# Designing a minibinder against an acyl carrier protein

The target is an acyl carrier protein from Mycoplasmatota, one of a family of small proteins that carry growing fatty acid chains.

Target sequence: MNIKEVIISKLTRLAKKDVKEDMLLSELKIDSLDLAELIYEAEVSYGILFDDSKFNDIKTVRDIINIIEESYNGNKSNS

The starting design, a 94-residue minibinder: SSAEEVLRRILELAKRAKNVTVSFDKDTNTLSIVSEDEPELSELAKELGKFMDSGEKMEKLKGLARAGSIAAKNGKLDEAMEEKVVERLREILQ

Computed backbone of the complex, before any changes:
């Protein structure tokens, strides 16, 4: 599964409903602890380092997917 | 008792601490929590780690500590969130 599919799968499990990219995390009742733990799992799984100052910028499902994909692609393209 | 007590102390200090860094020493399999202005965090992290009697529990604690650090740095560690972190610790210890 690609990064997007993995993140959506984890969010679907947390929200207990279908998750779409344009949905707000708040409307899915994803709290800050849930989001931060998901980020940690992505850091471990993909060997990335999340920039903690960007945490408050994450509002939608797409926002978290983009941040993780950009970090992963940045690491991969530089090698 | 004391695992929850230690965690609540960590949360209290982390709310006001600057530049909290959570790290994991692979060689010693230990959790480290460091900040610029709350030196007790390091010792408290060690104490909390002693309650983890398996590598699986320690791995889960690392995740919880990292998540708490992110929330704290971004002003998201309010009273409700602190109780959720404590509940997650209880789940880890079970």
């Amino acid at each position: 599964m690609n990064i997007k599919e993995v993140i959506i799968s984890k969010l679907t499990r947390l929200a207990k409903k279908d998750v779409k990219e344009d949905m707000l995390l708040s409307e899915l009742k994803i709290d800050s602890l849930d989001l931060a733990e998901l980020i940690y799992e992505a850091e471990v799984s993909y060997g990335i380092l999340f920039d903690d100052s960007k945490f408050n910028d994450i509002k939608t499902v797409r926002d978290i997917i983009n941040i993780i994909e950009e970090s992963y692609n940045g690491n991969k393209s530089n090698s | 008792s004391s695992a929850e007590e230690v965690l609540r102390r960590i949360l209290e200090l982390a709310k006001r601490a600057k530049n909290v860094t959570v790290s994991f020493d692979k060689d010693t399999n230990t959790l480290s929590i460091v900040s610029e202005d709350e030196p007790e965090l390091s010792e408290l992290a060690k104490e909390l780690g002693k309650f983890m009697d398996s590598g699986e529990k320690m791995e889960k604690l690392k995740g919880l500590a990292r998540a708490g650090s992110i929330a704290a740095k971004n002003g998201k560690l309010d009273e409700a969130m602190e109780e959720k972190v404590v509940e997650r610790l209880r789940e880890i210890l079970q």

The site on the target is largely helical. L33, A36, Y40, F50 and F55 offer nonpolar surface, and the acidic D31, D34, E37, E43 and D52 lie around them. The binder meets this site with helices 3 and 4 and the loop between them.

All structures and outcomes here are computed predictions, untested by experiment. Each round changes the binder and compares the result with the parent sequence, the best design up to that point.

## Helix 3 and its neighbours

Round 1 combines I70L and K76E. In the parent sequence, I70 rests against target A36, F50 and F55, while K76, in the loop, touches target S32 and F55. The variant is a poorer predicted binder, and the model cannot place it reliably. Leucine branches differently from isoleucine, and glutamate brings negative charge toward an acidic surface, so either could be responsible.

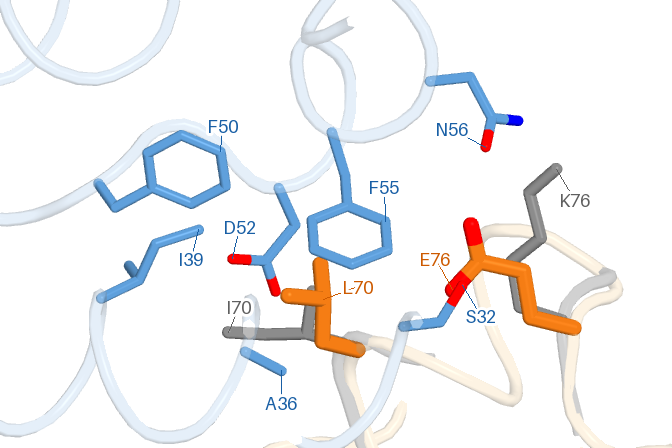
I70L and K76E laid onto the parent's pose near target S32, A36, F50 and F55, with old side chains in gray, new ones in orange and target residues in blue. In every panel, a dashed line is a polar contact in that particular model; the text counts only contacts that most of the models share.

Round 2 makes R66A and K84E. R66 lies against target Y40, forms salt bridges with target E43 and D52, and hydrogen-bonds to the backbone of target F50. K84 touches and pairs with target D31. By the model, binding becomes far less likely, and no dependable pose emerges. Alanine cannot make arginine's polar contacts, and glutamate would probably repel D31.

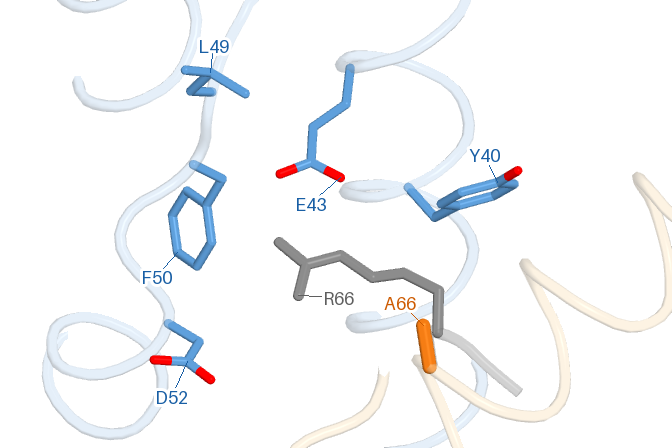
R66A with target Y40, E43, F50 and D52.

Round 3 tries R66K and R88Q. R66 has the network just described, and R88 touches target L33 while forming salt bridges with target D34 and E37. Predicted binding is poorer, with the pose again uncertain. Lysine keeps the charge but lacks arginine's flat, multi-donor tip, and glutamine is neutral. The pair does not reveal which loss matters.

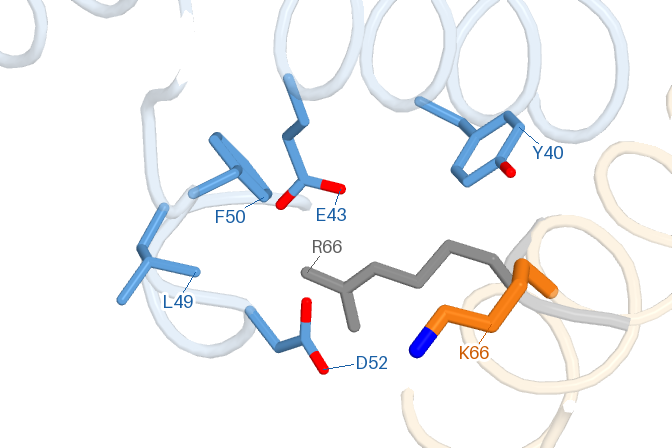
R66K with target Y40, E43, F50 and D52.

Round 4 introduces A67D and N74E. A67 sits against target A36 and E37. N74 touches target F55 and N56, hydrogen-bonds to the backbone of target D52, and makes a backbone hydrogen bond with N56. The model finds this variant far less likely to bind and settles on no clear pose. Both changes add acid to an acidic site, and aspartate so near E37 is a plausible cause.

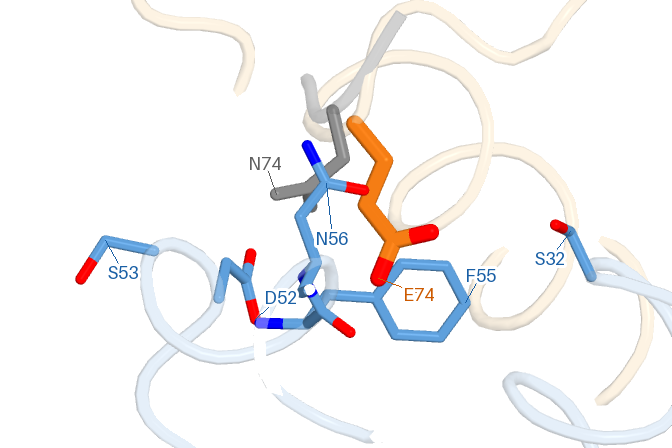
N74E laid onto the parent's pose, with target D52, F55 and N56.

Round 5 pairs N74A with K84R, replacing the asparagine beside target D52, F55 and N56 and the lysine paired with target D31. The result is a better predicted binder and becomes the parent sequence. A74 gives up the bond to D52 but keeps the F55 contact and the backbone bond to N56. R84 reaches both D31 and target D34, while binder R88 loses touch with target L33. Alanine's preference for helices or the extra salt bridge might help, but neither change is tested alone here.

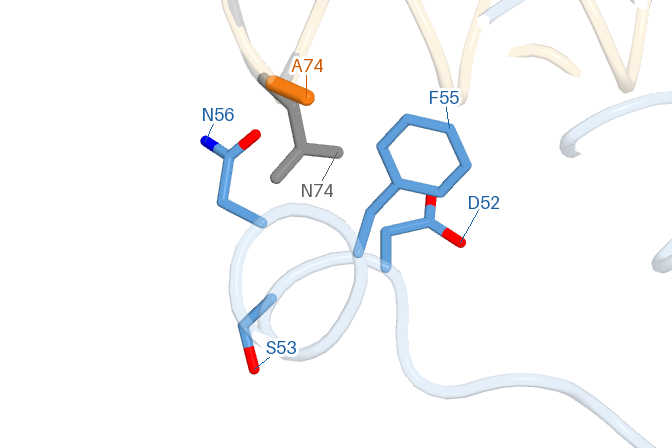
N74A with target D52, F55 and N56.

## The surface around target Y40

Round 6 brings R66Y and V85A. R66 links target Y40, E43, F50 and D52, and V85 leans on target L33. Binding is predicted to be much less likely. Y66 keeps only the Y40 contact, and A85 just grazes L33. Binder K76 gains contact with target F55, but binder E59, I70 and M81 let go of target Y40, F50 and D31, respectively. An aromatic ring seems a poor substitute for arginine's polar network, though the smaller residue at 85 may contribute.

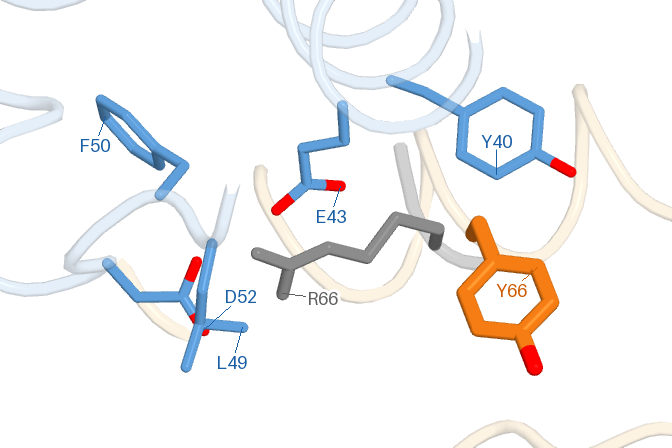
R66Y with target Y40, E43, F50 and D52.

Round 7 makes R66V alone, replacing the arginine that spans target Y40, E43, F50 and D52. This is a far poorer predicted binder. Valine still touches Y40, but the salt bridges and the bond to the F50 backbone disappear, as do binder E59's hydrogen bond to Y40 and binder I70's contact with F50. The cost now belongs to a single position. Nonpolar contact appears insufficient there, and a long, charged hydrogen-bond donor probably anchors this part of the interface.

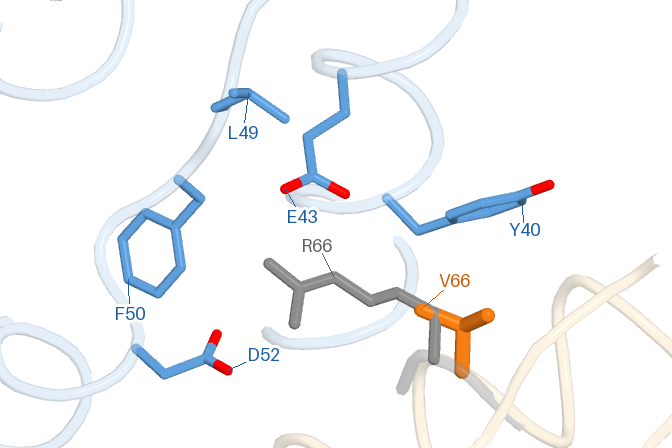
R66V with target Y40, E43, F50 and D52.

Round 8 tests E59T and K62F. Binder E59 hydrogen-bonds to target Y40, and K62 only brushes that ring. The modelled chance of binding falls sharply, and the pose is too uncertain to interpret. Threonine may be too short for the bond, or phenylalanine may crowd the tyrosine, but no contacts are available to settle the cause.

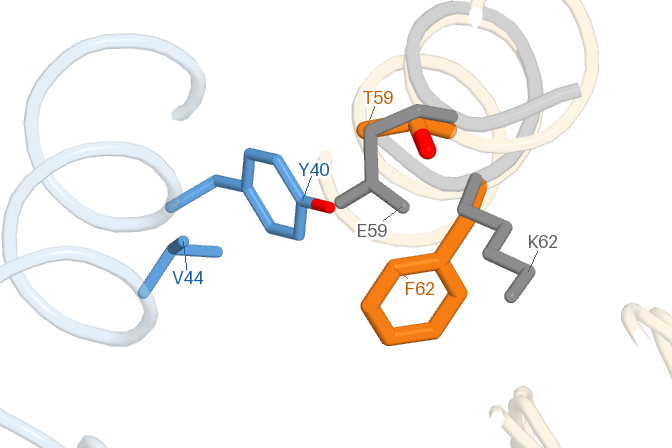
E59T and K62F laid onto the parent's pose, with target Y40 and V44.

## Along helices 3 and 4

Round 9 applies A74I and R84K. A74 touches target F55 and bonds through its backbone to target N56, while R84 bridges target D31 and D34. According to the model, the variant is less likely to bind. I74 touches F55 and N56 but lacks the backbone bond, and K84 pairs only with D31. Binder K76 and M81 also lose contact with target S32 and D31, respectively. The bulky, branched isoleucine may displace the end of helix 3, although the lysine cannot be cleared on this evidence.

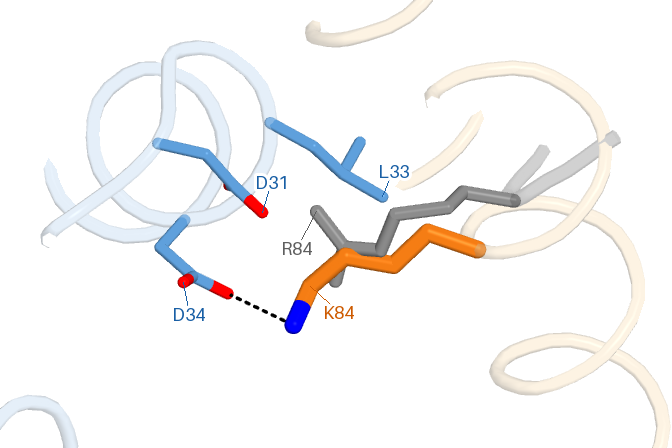
R84K with target D31, L33 and D34.

Round 10 combines L64A and R88E. In the parent sequence, L64 lightly skims target L33 and E37, and R88 lies along E37 and forms a salt bridge with it. A much poorer predicted binder results. A64 makes no lasting target contact, E88 sits close to the like-charged E37, and binder E59 loses its bond to target Y40. Repulsion is a likely explanation, though trimming the leucine could also loosen the binder's own structure.

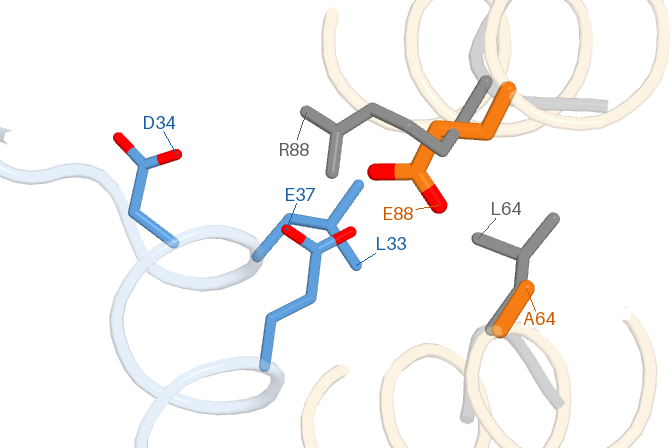
R88E and L64A with target L33, D34 and E37.

Round 11 makes G63S and K73Y. G63 has only marginal contact with target Y40, and K73 touches and pairs with target D52. The model rates binding as less likely. S63 now meets Y40, and Y73 touches D52 and target S53, but the salt bridge is gone, as is binder E59's bond to Y40. The added surface contact apparently fails to replace these polar interactions.

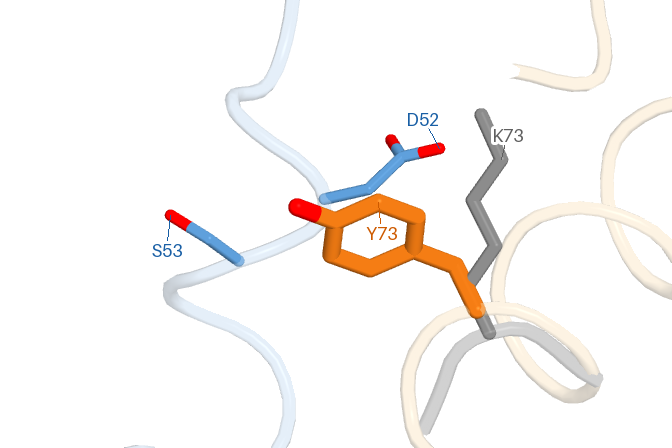
K73Y with target D52 and S53.

Round 12 has a single change, I70K, at the isoleucine that rests on target A36, F50 and F55. Predicted binding is far poorer. K70 still touches A36 and F55 and gains a salt bridge with target D52, but it loses F50, and binder K73 no longer lies snugly against D52. Binder R88 regains target L33. Burying a charge in this nonpolar patch probably costs more than the salt bridge returns, even on an acidic target.

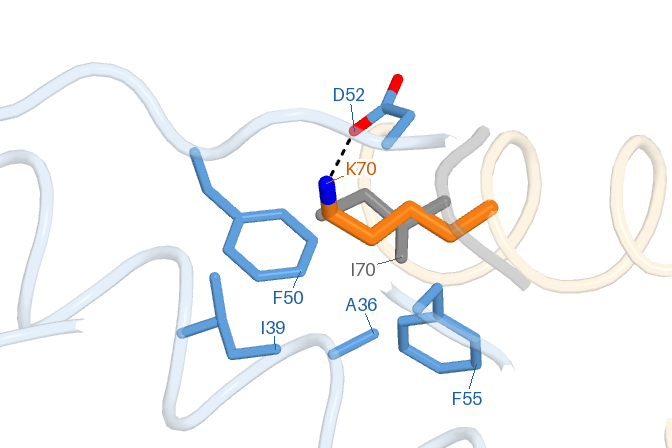
I70K with target A36, F50, D52 and F55.

## Around target S32 and L33

Round 13 introduces K46R and R88W. K46, on helix 2, has no persistent contact with the target, while R88 touches and pairs with target E37. This variant is more likely to bind, by the model, and takes over as the parent sequence. W88 covers target L33 and E37, and R46 makes no lasting contact. Binder E59, A67 and M81 lose their links to target Y40, E37 and L33, respectively. The broad ring may compensate for the lost salt bridge by covering L33, but an indirect effect of R46 is also possible.

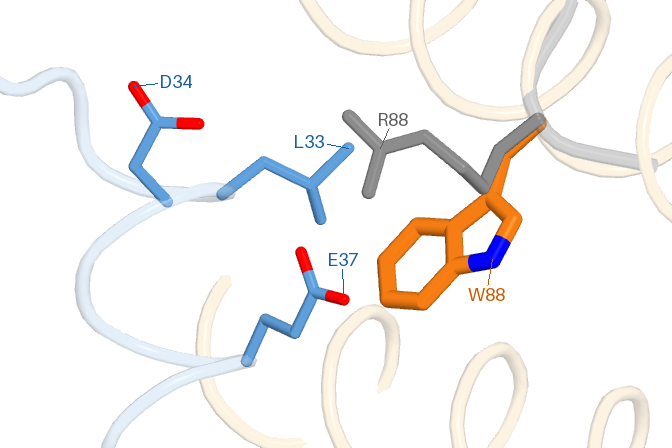
R88W with target L33, D34 and E37.

Round 14 tries A71L, at an alanine on helix 3 that makes no consistent target contact. The model predicts a better binder, and the change is carried forward. L71 reaches target S32, L33, A36 and F55, and binder M81 returns to L33. Leucine appears to fill an empty space that alanine is too short to reach, joining the nonpolar surfaces of L33 and F55.

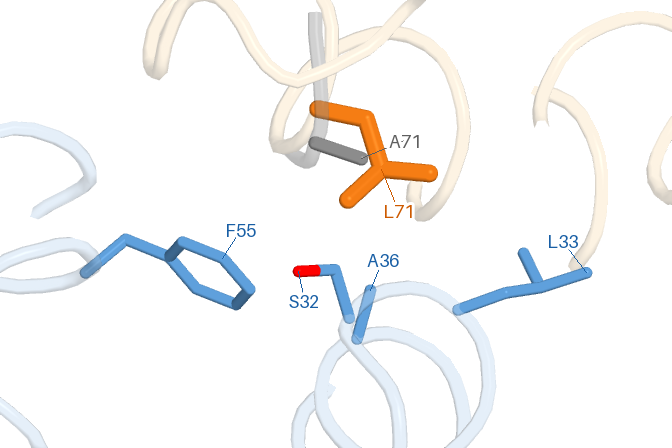
A71L with target S32, L33, A36 and F55.

Round 15 makes K76R in the loop, where the lysine touches target S32. The predicted likelihood of binding is about the same, so the parent sequence stays. R76 hydrogen-bonds to S32 and target N56 and touches target F55, but it also approaches the positive charge of target K59. These effects may cancel, or exposed hydrogen bonds may simply add little.

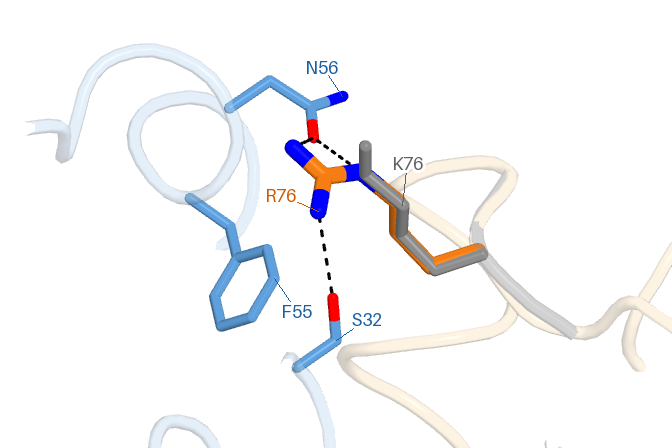
K76R with target S32, F55 and N56.

Round 16 takes R84K on its own. R84 currently bridges target D31 and D34 and touches target L33. The model sees essentially no difference in the chance of binding, and the arginine is retained. K84 keeps only the D31 salt bridge, and binder K73 loses its pairing with target D52. Either positive residue seems adequate here. This hints that position 74 drove the outcomes of rounds 5 and 9, although the surrounding sequence has since changed.

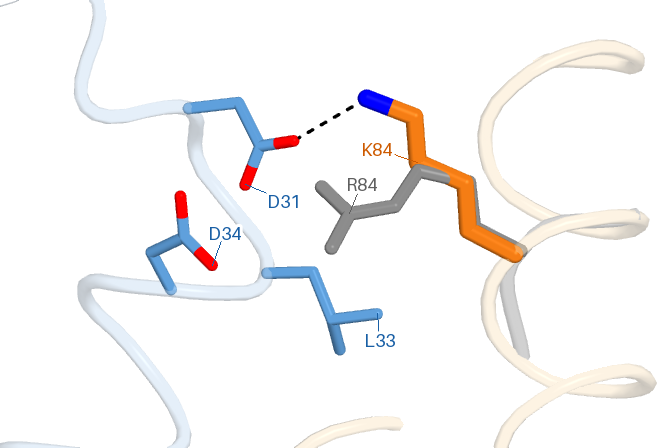
R84K with target D31, L33 and D34.

Round 17 pairs K50A with W88R. Binder K50, on helix 2, has no stable target contact, and W88 lies over target L33 and E37. The variant is a better predicted binder and becomes the parent sequence. R88 keeps both contacts and adds salt bridges with target D34 and E37, while A50 remains out of contact. Binder E59 again touches and hydrogen-bonds to target Y40, and binder L64 meets L33. With L71 present, arginine may supply both nonpolar cover and charge pairing, though K50A could contribute indirectly.

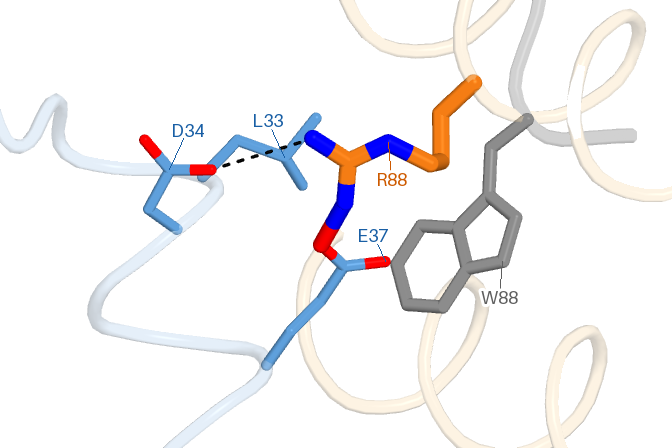
W88R with target L33, D34 and E37.

## What the target wants from a binder

The design from round 17 is the best overall. It carries K46R, K50A, A71L, N74A and K84R, has a confidently modelled interface, and is predicted to be far more likely to bind than the starting design.

Final sequence: SSAEEVLRRILELAKRAKNVTVSFDKDTNTLSIVSEDEPELSELARELGAFMDSGEKMEKLKGLARAGSILAKAGKLDEAMEERVVERLREILQ

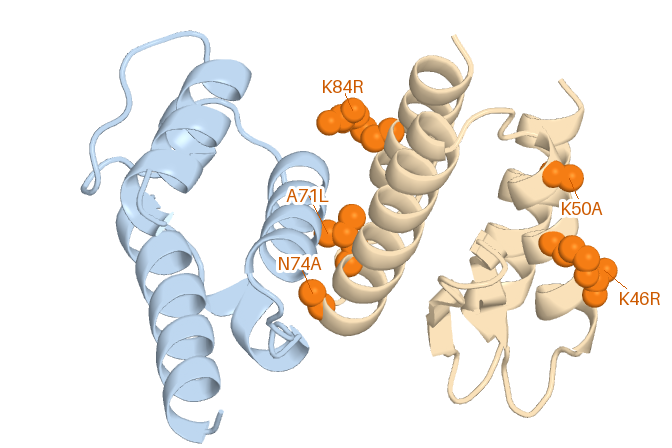
The final complex, with the target in pale blue, the binder in pale orange and side chains that differ from the start as orange spheres.

The predictions favor a nonpolar centre bordered by positive charge. Binder I70 and L71 cover target A36 and F55, and L71 extends to target L33, which binder L64, M81 and V85 also surround. Small alanines at binder positions 67 and 74 appear to suit the close approach of helix 3, though both are tested only in paired changes.

At the border, the model favors arginine at binder position 66, facing target Y40, E43, D52 and the F50 backbone; every variant lacking it fares worse. Binder K73 pairs with target D52, and binder E59 hydrogen-bonds to Y40. Either lysine or arginine serves at binder positions 76 and 84. Position 88 takes a long side chain that reaches target L33 and E37, with arginine also matching the nearby acids.

The clearest things to avoid, by these predictions, are an uncharged residue at binder position 66 and a charge at position 70. New acidic residues facing the site also look unfavorable, since every variant that adds one is a poorer predicted binder, although each carries a second change.